# Designing a nanobody against a Spiribacter restriction endonuclease

Target, a restriction endonuclease from Spiribacter (possibly a single domain): MTLNQFIRAVKRMYRAYNKMQHQWRVMQTEKHETGEDFEHWVAAQLRKHGWATKVTPARGDNGIDVIAKKNGRVAGIQCKRYTAKVGNKPVQEILAAQAFHELDILAVVTTVGYTPSARELASRTGVMLLLDTQLSRL

Starting nanobody, numbered sequentially like the target: QVQLVQSGGGLVQAGGSLRLSCAASVRLALNALIGWYRQAPGKQRELVADIINGSSTNYADSGKGRFTISRDNAKNTVYLQMNRLKPEDTAVYYCHAQTNTVDDDDAWGQGTQVTVSS

Modelled complex:
Amino acid sequence: MTLNQFIRAVKRMYRAYNKMQHQWRVMQTEKHETGEDFEHWVAAQLRKHGWATKVTPARGDNGIDVIAKKNGRVAGIQCKRYTAKVGNKPVQEILAAQAFHELDILAVVTTVGYTPSARELASRTGVMLLLDTQLSRL
Amino acid sequence: QVQLVQSGGGLVQAGGSLRLSCAASVRLALNALIGWYRQAPGKQRELVADIINGSSTNYADSGKGRFTISRDNAKNTVYLQMNRLKPEDTAVYYCHAQTNTVDDDDAWGQGTQVTVSS
Repeated sequence: MTLNQFIRAVKRMYRAYNKMQHQWRVMQTEKHETGEDFEHWVAAQLRKHGWATKVTPARGDNGIDVIAKKNGRVAGIQCKRYTAKVGNKPVQEILAAQAFHELDILAVVTTVGYTPSARELASRTGVMLLLDTQLSRL
Repeated sequence: QVQLVQSGGGLVQAGGSLRLSCAASVRLALNALIGWYRQAPGKQRELVADIINGSSTNYADSGKGRFTISRDNAKNTVYLQMNRLKPEDTAVYYCHAQTNTVDDDDAWGQGTQVTVSS
């Protein structure tokens, strides 16, 4: 096996792994029947991690779906049940929500993933990006 | 990958003070959770203090009232001021930074020994 053949084999394995991870995440999205079901599921998972939670009613002005409190800290969480990667808009929405709430932590939670532009915006603004499997990181 | 470089530990007599420093290799996000843990021989690593946004602080009972965490955003550095040190504070102290991306692991500093003699 040449070096180039080895490199190609490693790249194919990595691509296959990434494809399997994406397909698994799409399947996890389909387990949540609605966006409201996902919000309540996120709140329940956060309670298992010691957060006191409140699922907020829909509001036209901010888009916070879950408010969570632990150790005197308040998190505002936007939940997006998508079959595609989340773009900038949820990151912008949770940033704007600070105008209406005193939040220590701003987070977005999705089931599939985030676009490169969403990751860049979150990195610059301090918004925490999570997958539904990573809620313990909050 | 964020790297954390610690300094400021050492040997001090009981009642004395030390300031630990933790410098990050890249600018940390404003809402990054950054803190200090310690581990004494034979004990589990425990939280000492952490901070969000330079102002939201949390302290373990063992250091409350004696320890102060602060963040200097311009220097990209977090400090732990430890006053009225006791022999029970003897441990290896670790800086920790939570990341805000889905792909990155949390960062840990290399550890610094604090030894408080009676």

All structures and binding outcomes here are computed predictions, and none has been measured.

## CDR1 and the adjoining CDR2

Round 1 tests p.Leu33Tyr on the starting design, our first template. Leu33, in CDR1, only grazes the target's Arg73. The variant's predicted bond with the target is weaker than the template's. No reliable pose emerges, and the aromatic ring may be too bulky here.

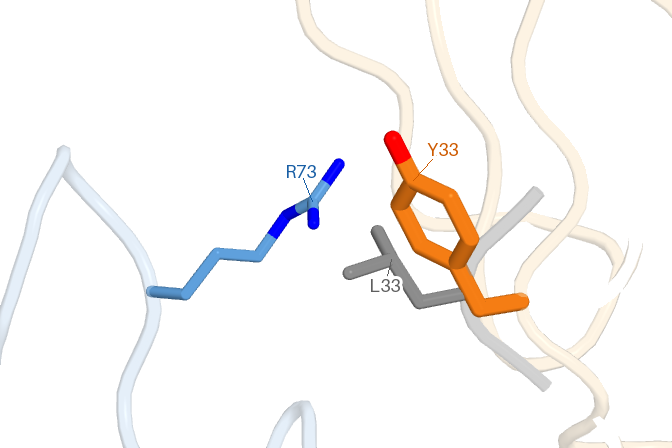
p.Leu33Tyr near target Arg73, with the old side chain gray, the new one orange and target residues blue. Only one of the repeated predictions is pictured each time, with dashes for its possible hydrogen bonds; the discussion ignores those that don't recur across predictions.

Round 2 tests p.Asn31Ala/p.Ile51Thr. Asn31 rests against the target's loop residue Gly126, while Ile51 in CDR2 brushes Arg73. In the model, the pair appears to compromise binding severely. The placement becomes uncertain, and either edit could be responsible.

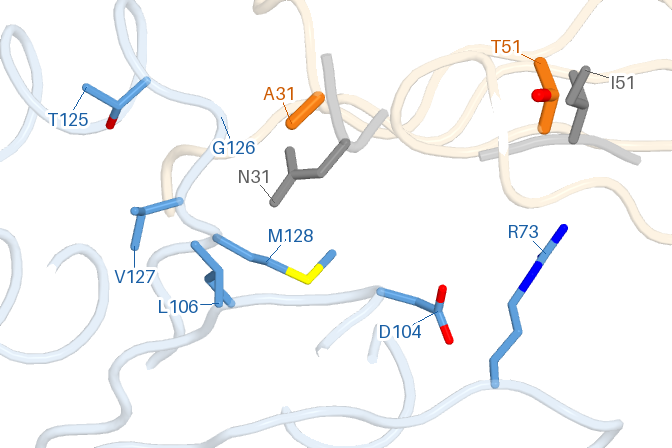
p.Asn31Ala/p.Ile51Thr with target Arg73 and Gly126.

## CDR3 at position 102

Round 3 tests p.Val102Gly. Val102 packs against the target's Tyr114, Leu129, Leu130 and Gln134. Predicted binding trails far behind the template's. No dependable pose remains, suggesting that this template needs valine's hydrophobic packing.

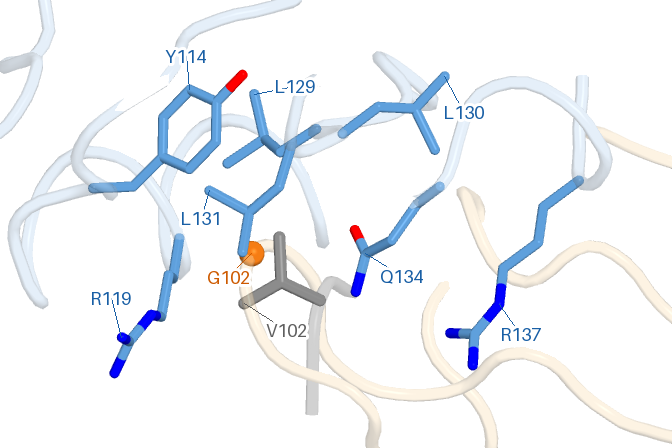
p.Val102Gly with target Tyr114, Leu129, Leu130 and Gln134.

Round 4 tests p.Val102Met/p.Asp104Trp, replacing the same valine and a binder aspartate that skims the target's Arg137. The variant is predicted to lose much affinity. Its position is unresolved, though either larger side chain could crowd the site.

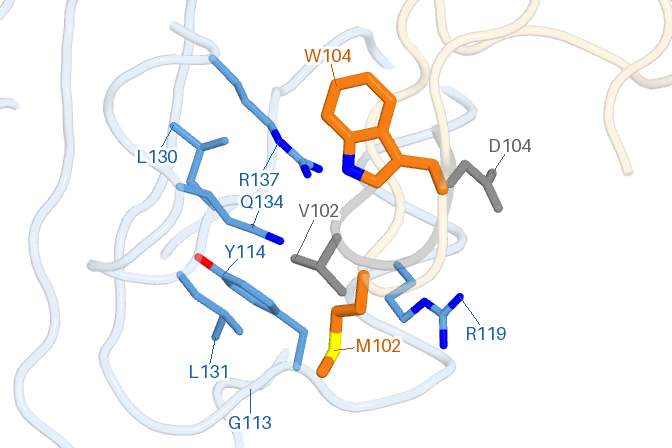
p.Val102Met/p.Asp104Trp with target Tyr114, Leu130 and Arg137.

## The loops around Arg73, Gly126 and Arg137

Round 5 tests p.Ser56Pro. Ser56, in CDR2, hydrogen-bonds to the target's Arg73 through both backbone and side chain. With this edit, the modelled complex weakens greatly. It has no trustworthy pose, plausibly because proline lacks the hydroxyl and restricts the backbone.

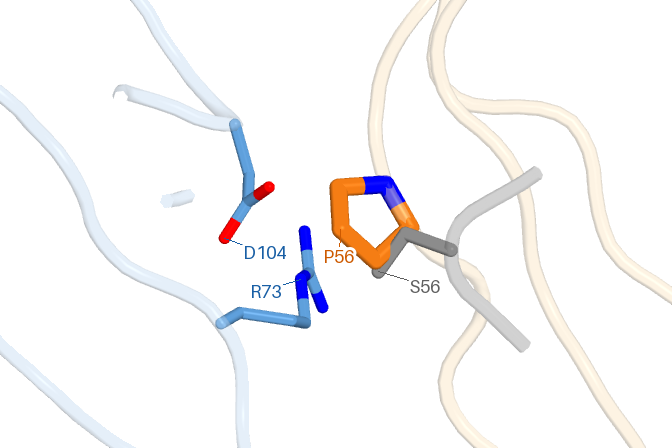
p.Ser56Pro with target Arg73 and Asp104.

Round 6 tests p.Asn31Tyr/p.Asp104Glu/p.Asp106Phe. Asn31 lies on the target's Gly126, and both binder aspartates lightly touch Arg137. The computed bond is far weaker than the template's. Without a reliable pose, the three effects cannot be separated.

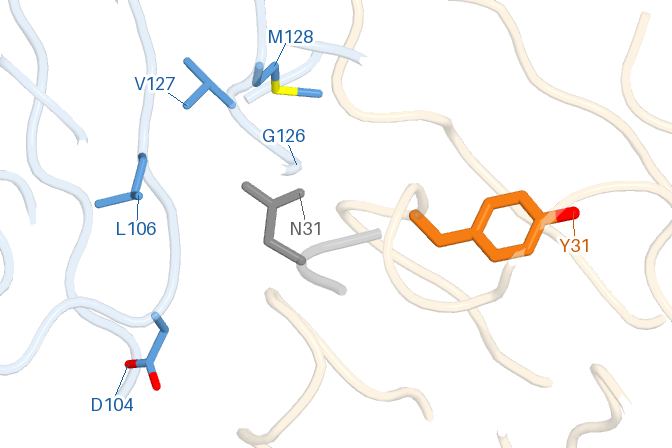
p.Asn31Tyr, laid onto the template's pose, near target Gly126, Val127 and Met128.

Round 7 tests p.Asn31Ile/p.Ser56Glu, at the residues contacting the target's Gly126 and Arg73. The prediction suggests badly compromised binding. No clear pose results, so placing an acid near an arginine is no guarantee of a salt bridge.

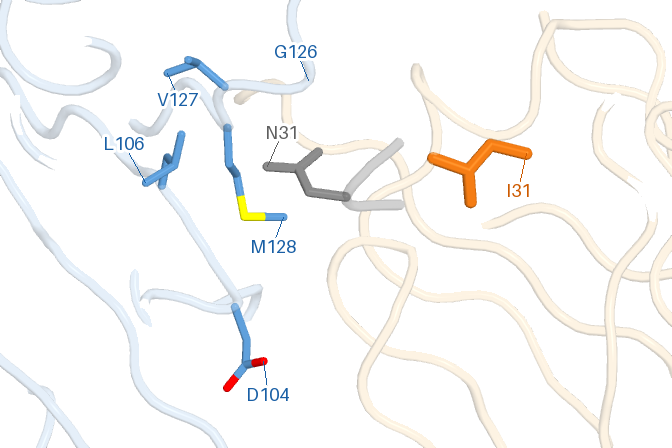
p.Asn31Ile, laid onto the template's pose, near target Gly126, Val127 and Met128.

Round 8 tests p.Ile52Phe. Ile52 packs against Arg73 and Ile105, both on target strands. Expected binding falls well short of the template's. The model finds no convincing placement, perhaps because a rigid ring needs more room.

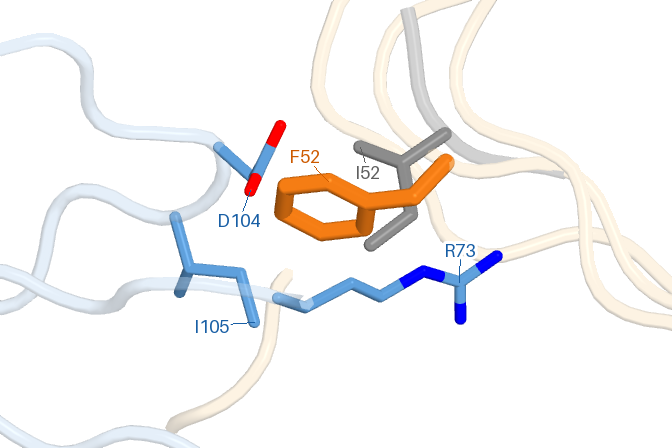
p.Ile52Phe, laid onto the template's pose, near target Arg73, Asp104 and Ile105.

Round 9 tests p.Asp104Gln, at the binder aspartate grazing the target's Arg137. The variant loses predicted affinity. Its pose is uncertain, but the negative charge may help even without close contact.

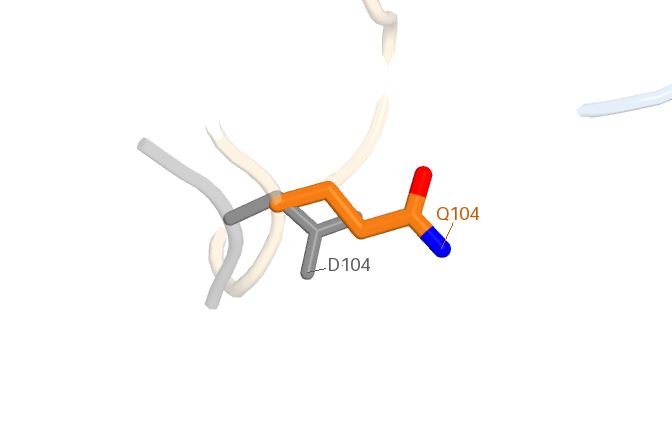
p.Asp104Gln, with no target residue close enough to be drawn.

Round 10 tests p.Leu33Met, again at the leucine brushing the target's Arg73. Owing to this edit, the modelled complex strengthens. Met33 lightly touches both Arg73 and Ile105. A flexible, unbranched chain probably fits where tyrosine cannot. This variant becomes the template.

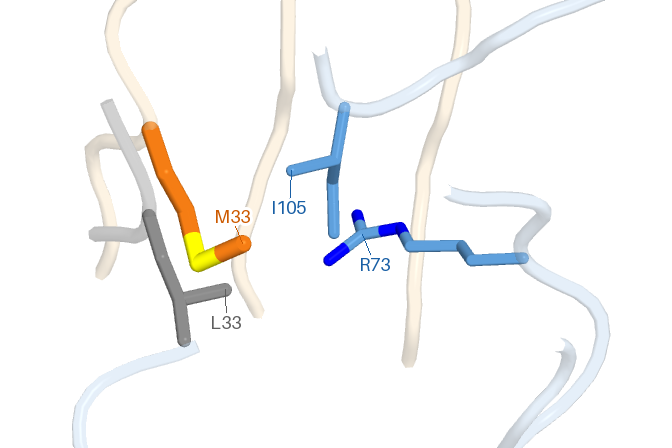
p.Leu33Met with target Arg73 and Ile105.

## CDR3 along the Leu129 strand

Round 11 tests p.Asn100Phe/p.Val102Gly. Asn100 hydrogen-bonds to the backbones of the target's Ala122, Val127 and Leu129 and packs against Gly126 through Met128. Val102 still rests on Tyr114, Leu129, Leu130 and Gln134. The predicted bond is stronger than the template's.

The pose shifts. Phe100 packs against Met128, Leu130 and Arg137 and keeps the backbone bond to Leu129, while Gly102 adds another. In CDR1, Ala29 and Asn31 give up contacts with the target's Thr125. Ala29 now meets Ser123, Leu30 bonds to that serine's backbone, and Asn31 bonds to Val127's.

Glycine alone fares badly in round 3, so its value seems to depend on context. The ring may supply a new hydrophobic anchor while glycine lets the loop approach the strand. Both edits enter the template.

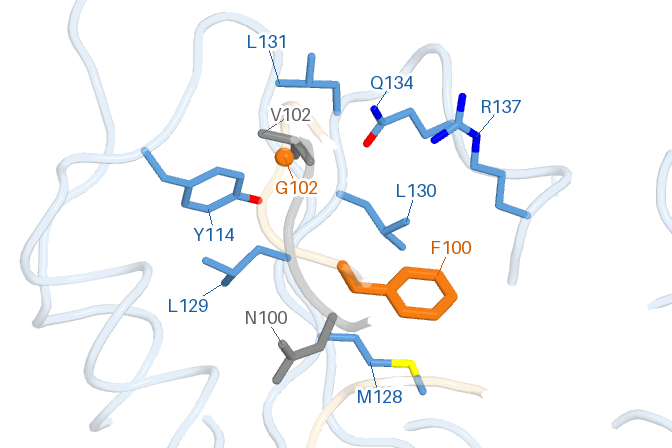
p.Asn100Phe/p.Val102Gly with target Met128, Leu129, Leu130 and Arg137.

Round 12 tests p.Gln98Met/p.Phe100Tyr/p.Asp103Glu. Gln98 lies against the target's Arg137, Phe100 holds the contacts just described, and Asp103 forms a salt bridge with Arg119. Computationally, the combination appears neutral. Met98 and Tyr100 preserve the packing, and Tyr100 adds a hydrogen bond to Arg137's backbone. Glu103 trades the salt bridge for a backbone hydrogen bond to Gln134. Gains and losses may cancel, and the template stays.

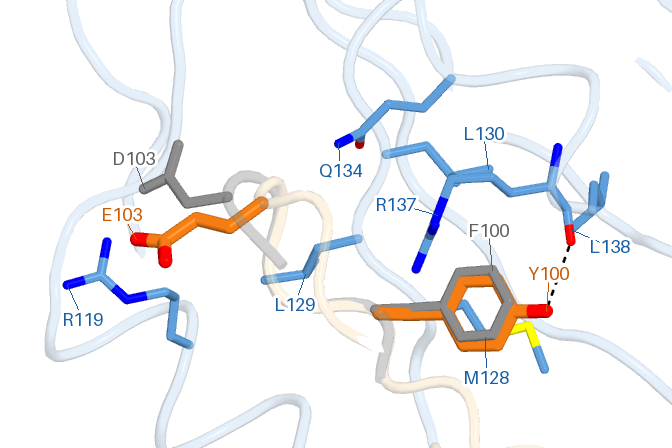
p.Phe100Tyr/p.Asp103Glu with target Arg119, Leu130, Gln134 and Arg137.

## The Ser123 helix and neighbouring strands

Round 13 tests p.Ala29Pro. Ala29 sits against Ser123 on a target helix. Predicted binding surpasses the template's. Pro29 makes the same contact, so the contacts do not explain the gain, though proline may stiffen CDR1 in a suitable shape. The edit is kept.

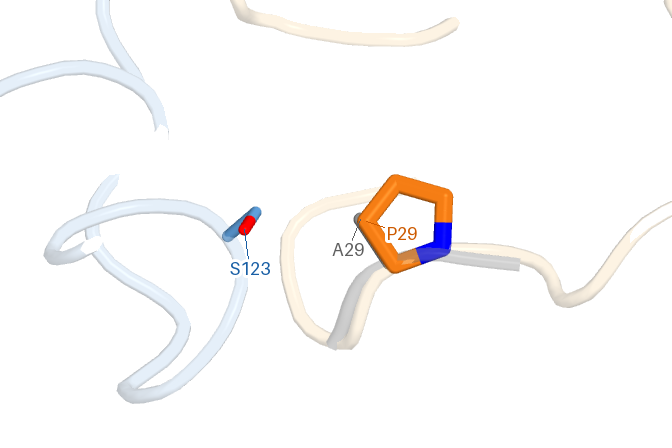
p.Ala29Pro with target Ser123.

Round 14 tests p.Ile52Thr/p.Ser55Gly/p.Thr99Ile. Ile52 now packs against the target's Arg73, Asp104, Ile105 and Met128, while Ser55 and Thr99 make no lasting contact. The variant gains predicted affinity.

Thr52 only brushes those four residues, and Gly55 and Ile99 still lack steady partners. Elsewhere, binder Asn31, Met33 and Ser56 gain packing on target Ala122, Met128 and Asp104, respectively. Leu30 loses its packing on Gly126, Asn31 its packing on Val127, and Asn53 its bond to target Asp104. A smaller residue 52 may let its neighbours settle, but no edit is isolated. All three join the template.

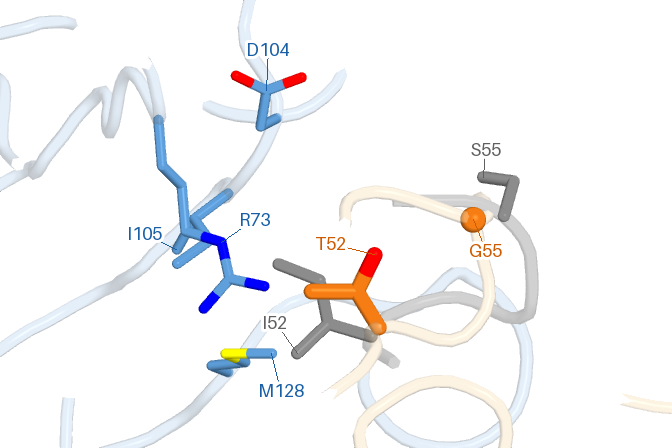
p.Ile52Thr/p.Ser55Gly with target Arg73, Asp104, Ile105 and Met128.

Round 15 tests p.Ile51Glu/p.Gly102Ala. Ile51 grazes the target's Arg73, and Gly102 bonds backbone to backbone with Leu129. With these edits, the computed complex weakens sharply. Glu51 has no steady partner, and Ala102 loses the Leu129 bond, merely brushing Tyr114 and Arg119. Binder Asn58 also loses its bond to Asn71, and Phe100 its packing on Leu138. The methyl group may push CDR3 off the strand, or the new charge may disturb CDR2. Neither edit is kept.

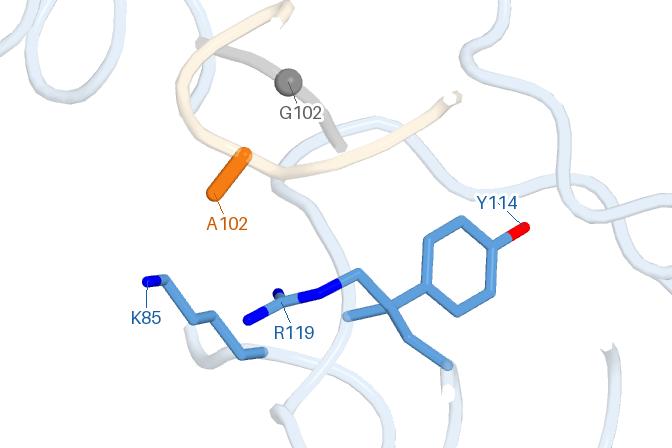
p.Gly102Ala, with the template laid onto the new pose, near target Lys85, Tyr114 and Arg119.

## What the target wants

The best design comes from round 14 and carries p.Ala29Pro/p.Leu33Met/p.Ile52Thr/p.Ser55Gly/p.Thr99Ile/p.Asn100Phe/p.Val102Gly. It has a confidently modelled interface and far better predicted binding than the start.

Its sequence: QVQLVQSGGGLVQAGGSLRLSCAASVRLPLNAMIGWYRQAPGKQRELVADITNGGSTNYADSGKGRFTISRDNAKNTVYLQMNRLKPEDTAVYYCHAQIFTGDDDDAWGQGTQVTVSS

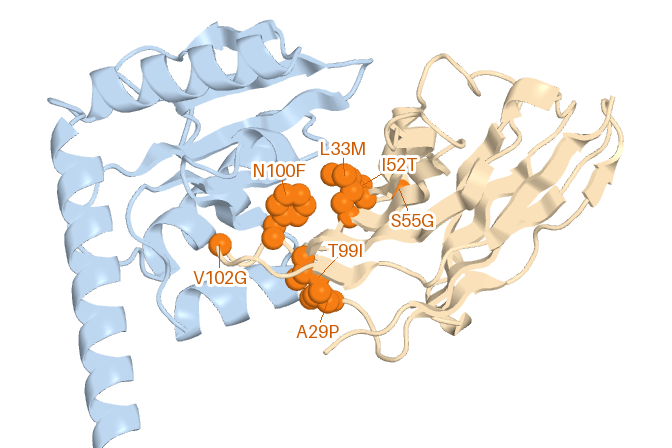
The final complex, with the target pale blue, the binder pale orange and side chains that differ from the start as orange spheres.

In CDR3, the predictions favor an aromatic residue at 100, lying on the target's Met128, Leu130, Arg137 and Leu138, paired with glycine at 102. Both bond to Leu129's backbone. The binder's Asp104 supplies a salt bridge to Arg137.

In CDR1, they favor proline at 29 against the target's Ser123, Leu30 and Asn31 bonding to the backbones of Ser123 and Val127, and flexible methionine at 33 against Met128. In CDR2, they favor polar partners: Asp50 and Ser56 for the target's Arg73, and Asn58 for Asn71, with a modest side chain at 52.

The predictions argue against aromatic rings at binder positions 33 and 52, proline at 56, neutral glutamine at 104, and glycine at 102 without its aromatic partner. Replacing Asn31 or Ile51 also looks risky, although those edits are only tested alongside others.